Designing an antibody against ribosome-binding factor A

The target, ribosome-binding factor A: MKKKSSRLIRINEEIKKELSNLIRTELKDPRVNPMTTVVNVHTTSDLKHCKVFISVLGNEEDKEETVNALNKASSFIRTEIARLINLRNTPELKFIKDDSIEQSIHMSKIIDEISKKDE

The starting antibody Fv, numbered sequentially along each chain: VH: EVQLVQSGAELKKPGESLKISCKASGYIFTEFFIVWVRQMPGEGLEWMGSIFPGDSDTRYSLSFEGRVTFSVDKSTTTAYLQWSSLKVSDSAIYYCARQTVNLFSPFGFNPWGQGTLVTVSS VL: DIVMTQSPSSLSASVGDRVTITCRASQSVRNALNWYQQKPGKAPKVLIYAASNLQSGIPSRFSGSGSGSHFTLTISSLQPEDFATYYCQETLKLFVATFGQGTKVEIK

This is the structural model for those sequences.
Amino acid sequence: MKKKSSRLIRINEEIKKELSNLIRTELKDPRVNPMTTVVNVHTTSDLKHCKVFISVLGNEEDKEETVNALNKASSFIRTEIARLINLRNTPELKFIKDDSIEQSIHMSKIIDEISKKDE
Amino acid sequence: EVQLVQSGAELKKPGESLKISCKASGYIFTEFFIVWVRQMPGEGLEWMGSIFPGDSDTRYSLSFEGRVTFSVDKSTTTAYLQWSSLKVSDSAIYYCARQTVNLFSPFGFNPWGQGTLVTVSS
Amino acid sequence: DIVMTQSPSSLSASVGDRVTITCRASQSVRNALNWYQQKPGKAPKVLIYAASNLQSGIPSRFSGSGSGSHFTLTISSLQPEDFATYYCQETLKLFVATFGQGTKVEIK
């Protein structure tokens, strides 16, 4: 269990690093918002699937369009990542709009409310 | 060889339905957009909308929303453009074309089908 | 909606002439601008993508420049096979496109 977690952490870090670099420097297609940032990645323990959380500067429409573009291109992006990371089996990528700040604030409020009730 | 081959010319009357086809070959059909373009007689090119065969995600130009329907058949790698009730003003040449979603490739419309002439007259 | 305006709407030129066609967008499209050539009775074909990149197989006498809202297509030395109608097209947002009205290049 701990060995899988350490390996998974390294895979996630490597994927995040290379995706971030790819989007910043190589992906100059104007159909993707240039202010797109990889926030975090989560790869499944079987190494078959990777959720990629992205942030896009812009309104909700810009976020949705960019996420849609990246997901339609995911097999091509996966191929580029496979070449860069030198992994035998690169996980399938699923790009997801990042709302982690809003979720963190909401979860903090829930935790605070639960703590008050338990007193 | 990447090809888009369209169905033949159509002679129709106002109020009739019509479904024209665009047969794709030489590439993975579900990985590229199919776009539809109208060209009215003596006029320029007009984007009608796009469909992504992989998930059927479809966008219509405001001018065509509610007037036409796009669909695909993945088993025959064929895209369709359909009218429920034709008007004389629908007389035009209709092109299908392909657009890549590969963000590392040229993204112009390429290739194009040969066009389908639709003539609607009483 | 983005409006794409080409000028001139038509022009007459001789073989060997330098031809310049302009395309203006009603708002910035960054470099999401393509150019197409269409001959009578034929489907259009892409010449230039992303404002200035020559499509594979297109002669080097074709070039594109510009960004934002003002773009040009240049043919450095017009050839007999270049008499055609030319269209600019913005593709700033995925799934969506807008063509210019076209520029007809005719033999003088």

All structures and outcomes here are computed predictions, not measurements.

Q: What happens to binding if we go with light-chain T91W?

A: It is predicted to improve. This CDR-L3 threonine only grazes target R31, whereas tryptophan's broad ring covers loop residues P30 and R31, probably explaining the gain. Heavy-chain L103 also gains backbone hydrogen bonds to target K28 and D29, although heavy-chain T100 and F107 lose loop contacts. This becomes the working design.

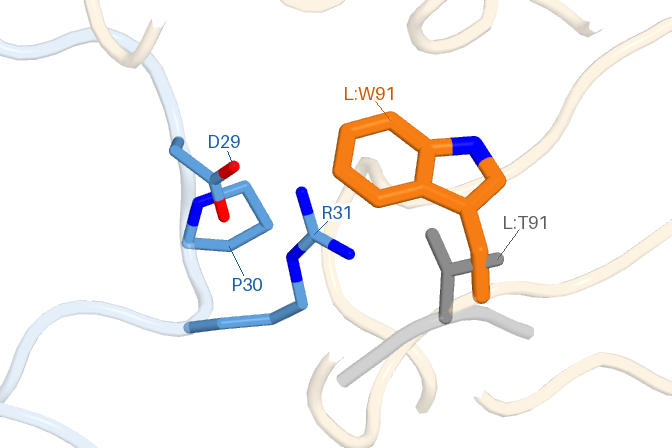
Light-chain T91W, old side chain gray and new orange, beside target D29, P30 and R31 in blue. These views use one predicted model apiece and draw its polar contacts as dashes; the discussion ignores those that don't recur across predictions.

Q: In which direction does heavy-chain L103V shift predicted affinity?

A: Upward. This CDR-H3 position keeps its backbone bonds and its packing on target L27, D29, V32 and A73, while trading L70 for I77. Compact valine may fit better between the target's loop and helix. The working design takes it on.

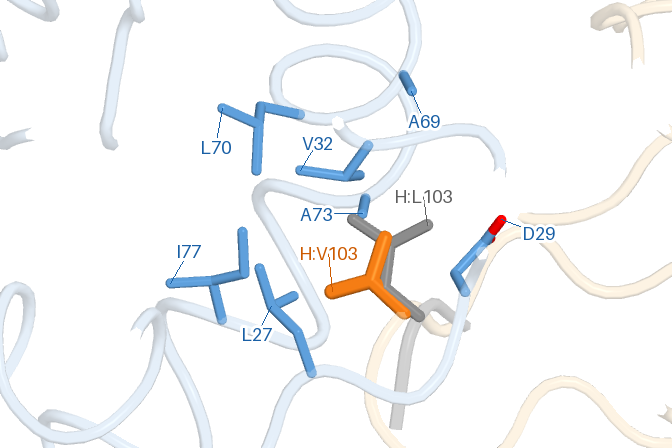
Heavy-chain L103V among target L27, V32, L70, A73 and I77.

Q: Would heavy-chain D55L bind any differently from the working design?

A: Essentially no differently, by prediction. Leucine gives up this CDR-H2 aspartate's salt bridge to target K72, perhaps affordably because heavy-chain D57 pairs with the same lysine. D55 stays.

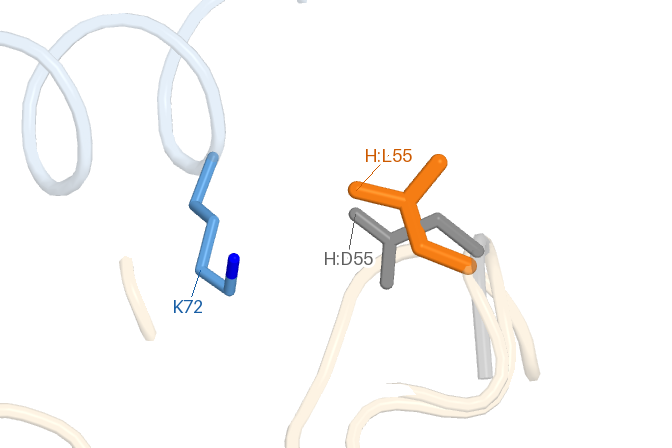
Heavy-chain D55L beside target K72.

Q: Gain, loss or no change from heavy-chain T100A?

A: A large predicted loss. Both residues make a backbone hydrogen bond to target R31 in this round, so the contacts do not explain it. Threonine's branched side chain may help shape CDR-H3, and it is retained.

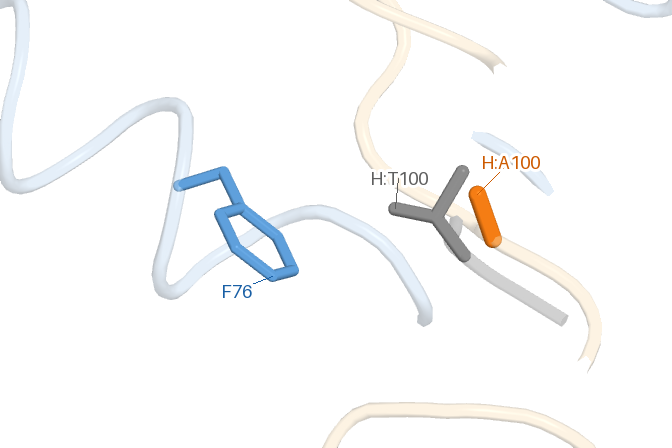
Heavy-chain T100A with target F76.

Q: Could heavy-chain F104Q/light-chain L92A weaken the interaction?

A: Yes, it is expected to weaken it greatly. In CDR-H3, F104 lies against target L22, E26, L27, I77 and E80, but polar glutamine reaches only F76. Light-chain position 92 merely brushes target R31 either way. Lost hydrophobic packing is the likelier cause, though neither substitution is tested alone. Both are dropped.

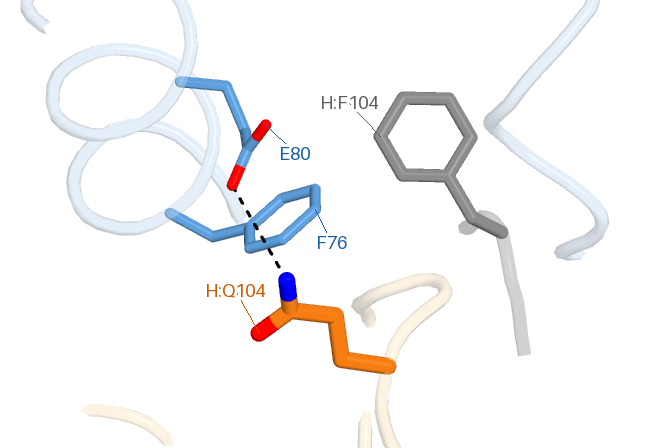
Heavy-chain F104Q near target F76 and E80, with the old binder laid onto the new pose.

Q: Is heavy-chain F104L/light-chain W91L worth pursuing for binding?

A: No, modelled binding is far worse. Leucine at 104 keeps most of phenylalanine's partners but misses target I77. Leucine at 91 loses target P30 and hardly reaches R31. Either lost aromatic surface could be responsible, and both rings stay.

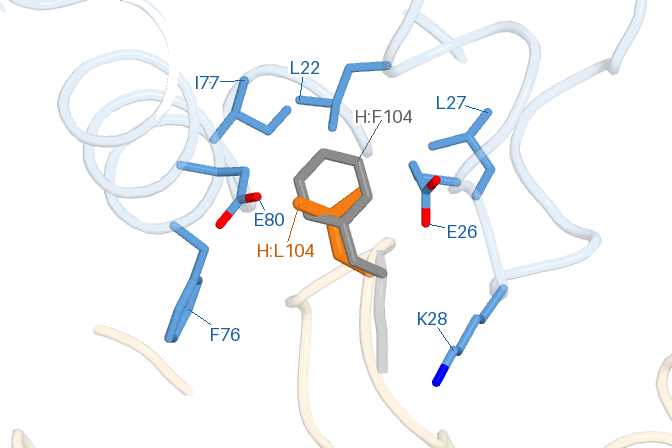
Heavy-chain F104L with target L22, E26, L27, I77 and E80.

Q: What happens to binding with heavy-chain V103F?

A: It is predicted to weaken. The backbone bonds survive, but the ring contacts target A69 and L70 in place of I77, and light-chain K93 loses its salt bridge to target E61. The extra bulk may shift the antibody's seating. Valine remains.

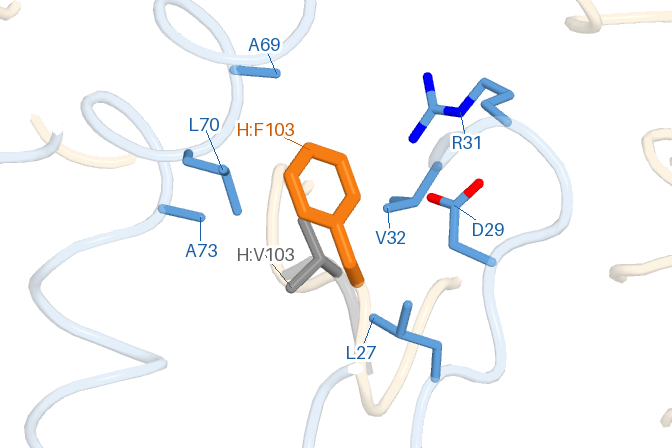
Heavy-chain V103F among target L27, V32, A69, L70 and A73.

Q: Which way does heavy-chain F52Q/V103Y move predicted affinity?

A: Sharply downward. The pair removes a CDR-H2 ring from target K72 and puts a bulky one in valine's place. Crowding at 103 would fit the previous round, but the pose is too uncertain to read, and either substitution may contribute. Neither is kept.

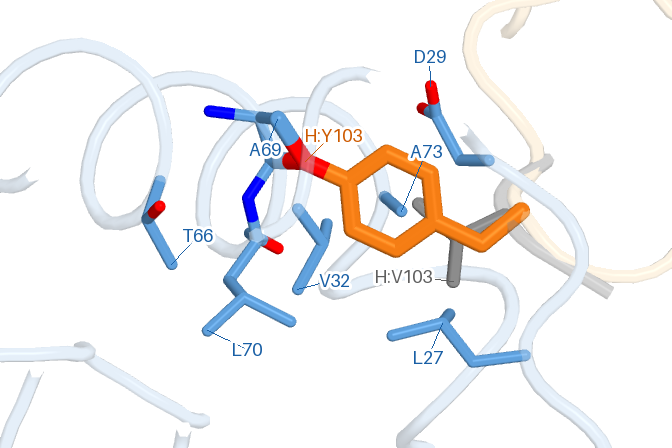
Heavy-chain V103Y with target L27, V32, A69, L70 and A73.

Q: Would light-chain K93W change how the working design binds?

A: Yes, it is expected to bind more weakly. This CDR-L3 lysine forms a salt bridge with target E61, whereas tryptophan just rests against E61 and E65. The acidic patch seems to prefer a positive charge, and lysine stays.

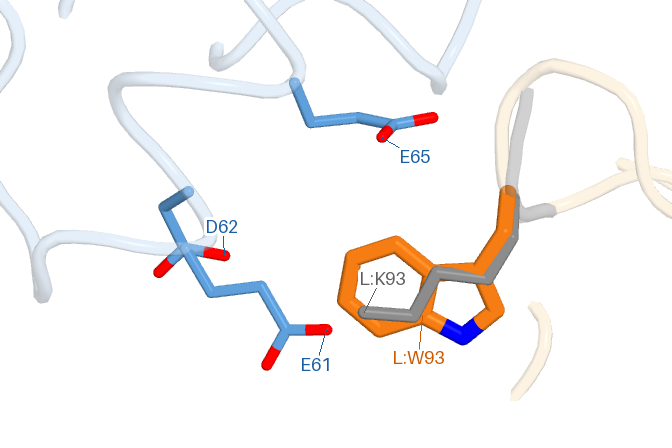
Light-chain K93W near target E61, D62 and E65.

Q: Is heavy-chain D57Y/V103R a gain, a loss or no change?

A: A large computed loss. Tyrosine cannot replace the CDR-H2 aspartate's salt bridge to target K72, and arginine brings length and charge to a mostly hydrophobic site. Either could hurt, but no reliable pose emerges to show how. The pair is discarded.

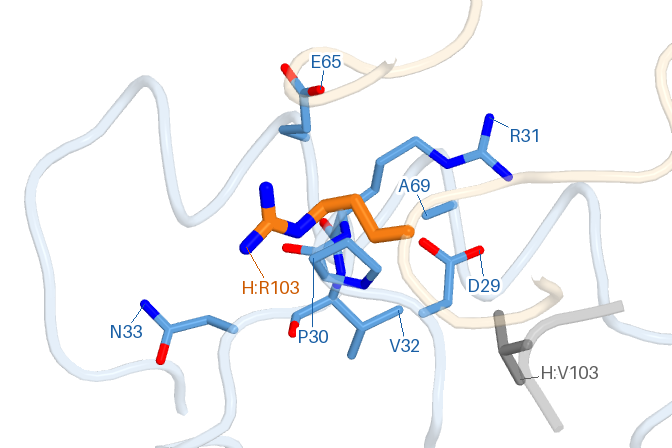
Heavy-chain V103R near target D29, R31, V32 and A69, with the variant laid onto the earlier design's pose.

Q: Might light-chain L94F weaken the interaction?

A: Unlikely; predicted binding stays similar. This CDR-L3 position keeps target R31 and A69 and adds packing on V32, E65 and T66, but loses N68 and a backbone hydrogen bond to E65. The changes apparently offset each other, so leucine remains.

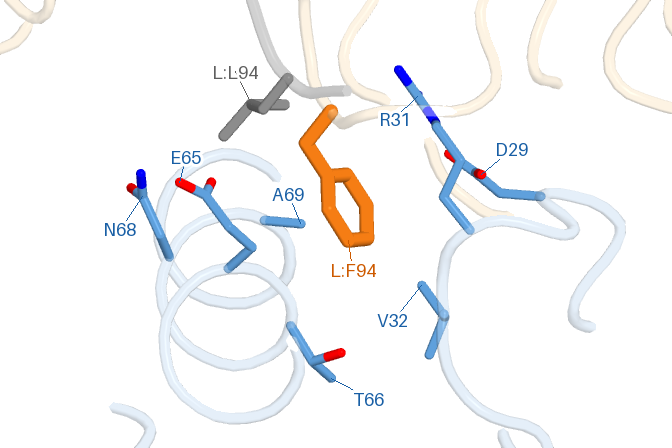
Light-chain L94F with target R31, V32, E65, T66 and A69.

Q: Is heavy-chain V101I/light-chain F95L worth pursuing?

A: Yes, it is predicted to bind better. In CDR-H3, isoleucine adds target A73 to valine's contacts with K72 and F76. In CDR-L3, leucine gives up phenylalanine's packing on target K72 and finds no lasting partner. Fuller packing against the helix may help, but the credit cannot be divided. Both join the working design.

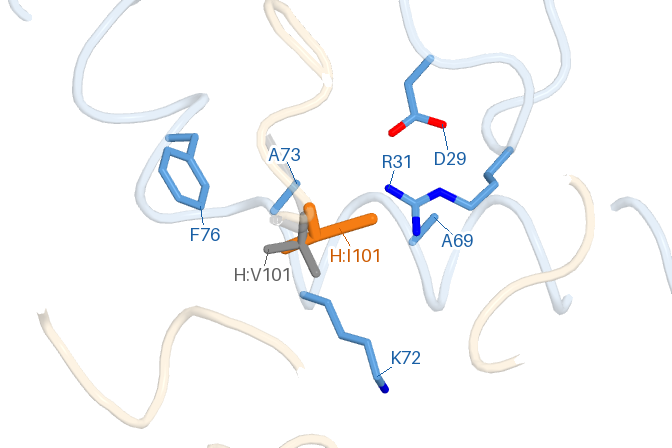
Heavy-chain V101I beside target K72, A73 and F76.

Q: What happens if we go with light-chain L92F?

A: Modelled binding gets weaker. This CDR-L3 leucine now rests on target P30, while phenylalanine only skims P30 and R31. The larger, stiffer side chain may fit poorly here, and it is not adopted.

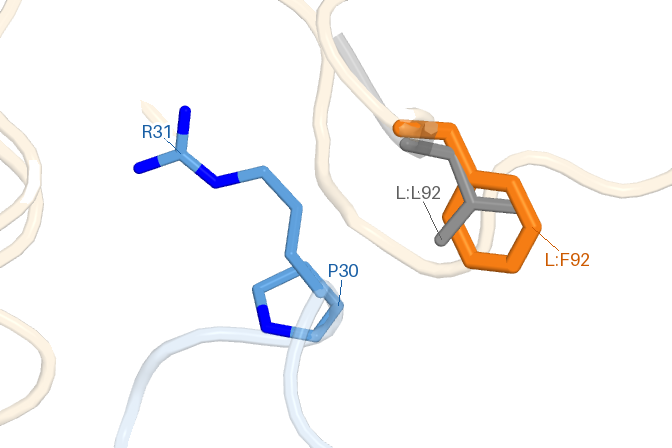
Light-chain L92F beside target P30 and R31.

Q: Where does light-chain W91S send predicted affinity?

A: Far downward. Little serine loses target P30 and scarcely meets R31, and heavy-chain V103 loses target A73 and I77. Heavy-chain F107 picks up target D29 and P30, evidently without compensating. As in the first round, the large ring appears important, and it stays.

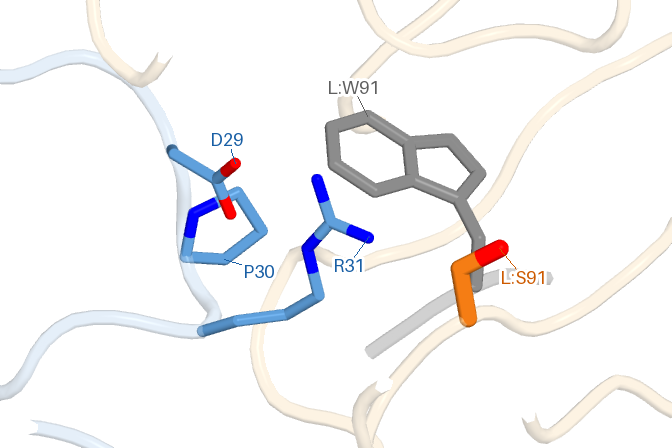
Light-chain W91S beside target D29, P30 and R31.

Q: Would heavy-chain I101V/N102G bind any differently?

A: Yes, much more weakly, by prediction. Both CDR-H3 positions lose target F76, and heavy-chain V103 loses target D29 and I77. Earlier designs reach F76 with valine at 101, so glycine's flexibility and missing side chain are suspects, though not tested alone. Neither substitution is kept.

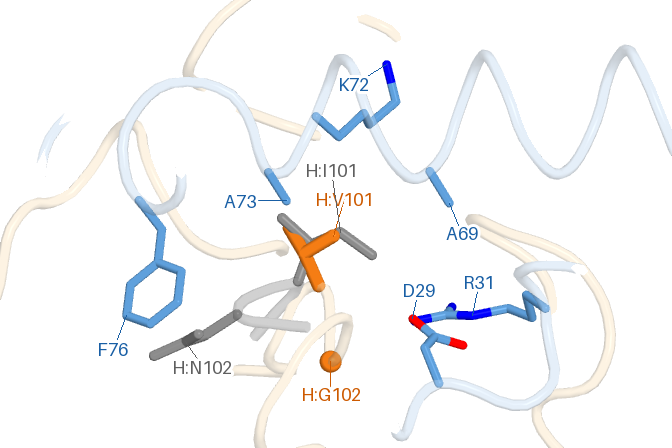
Heavy-chain I101V/N102G with target D29, R31, K72, A73 and F76.

The best design overall carries heavy-chain V101I/L103V and light-chain T91W/F95L, and is predicted to bind far better than the start: VH: EVQLVQSGAELKKPGESLKISCKASGYIFTEFFIVWVRQMPGEGLEWMGSIFPGDSDTRYSLSFEGRVTFSVDKSTTTAYLQWSSLKVSDSAIYYCARQTINVFSPFGFNPWGQGTLVTVSS VL: DIVMTQSPSSLSASVGDRVTITCRASQSVRNALNWYQQKPGKAPKVLIYAASNLQSGIPSRFSGSGSGSHFTLTISSLQPEDFATYYCQEWLKLLVATFGQGTKVEIK

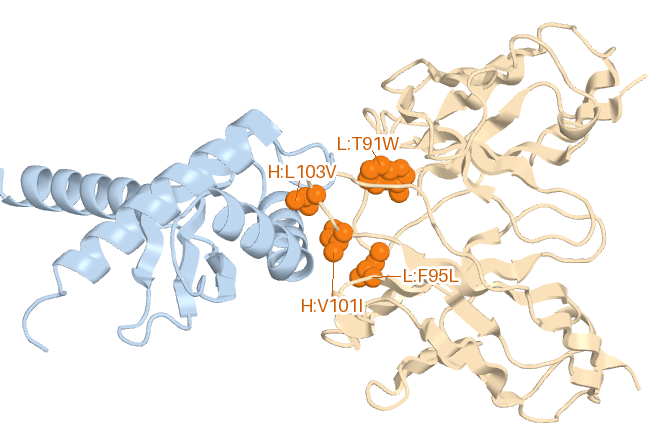
The final complex, target pale blue and binder pale orange, with side chains that differ from the start as orange spheres.

Q: What does this target want from a binder?

A: The predictions favor a large aromatic at light-chain 91 over target P30 and R31, with leucine at light-chain 92. Between that loop and the helix bearing A73 and I77, they favor compact valine at heavy-chain 103, its backbone bonded to target K28 and D29. Threonine is preferred at heavy-chain 100, for unclear reasons, and lysine over tryptophan at light-chain 93.

Paired substitutions suggest, less firmly, keeping heavy-chain F104 on the hydrophobic patch, I101 and N102 against target F76, and F52 and D57 around target K72. Heavy-chain 55 tolerates leucine and light-chain 94 phenylalanine, without predicted gain. The predictions argue against bulk at heavy-chain 103 or light-chain 92, shrinking light-chain 91, and probably glycine at heavy-chain 102.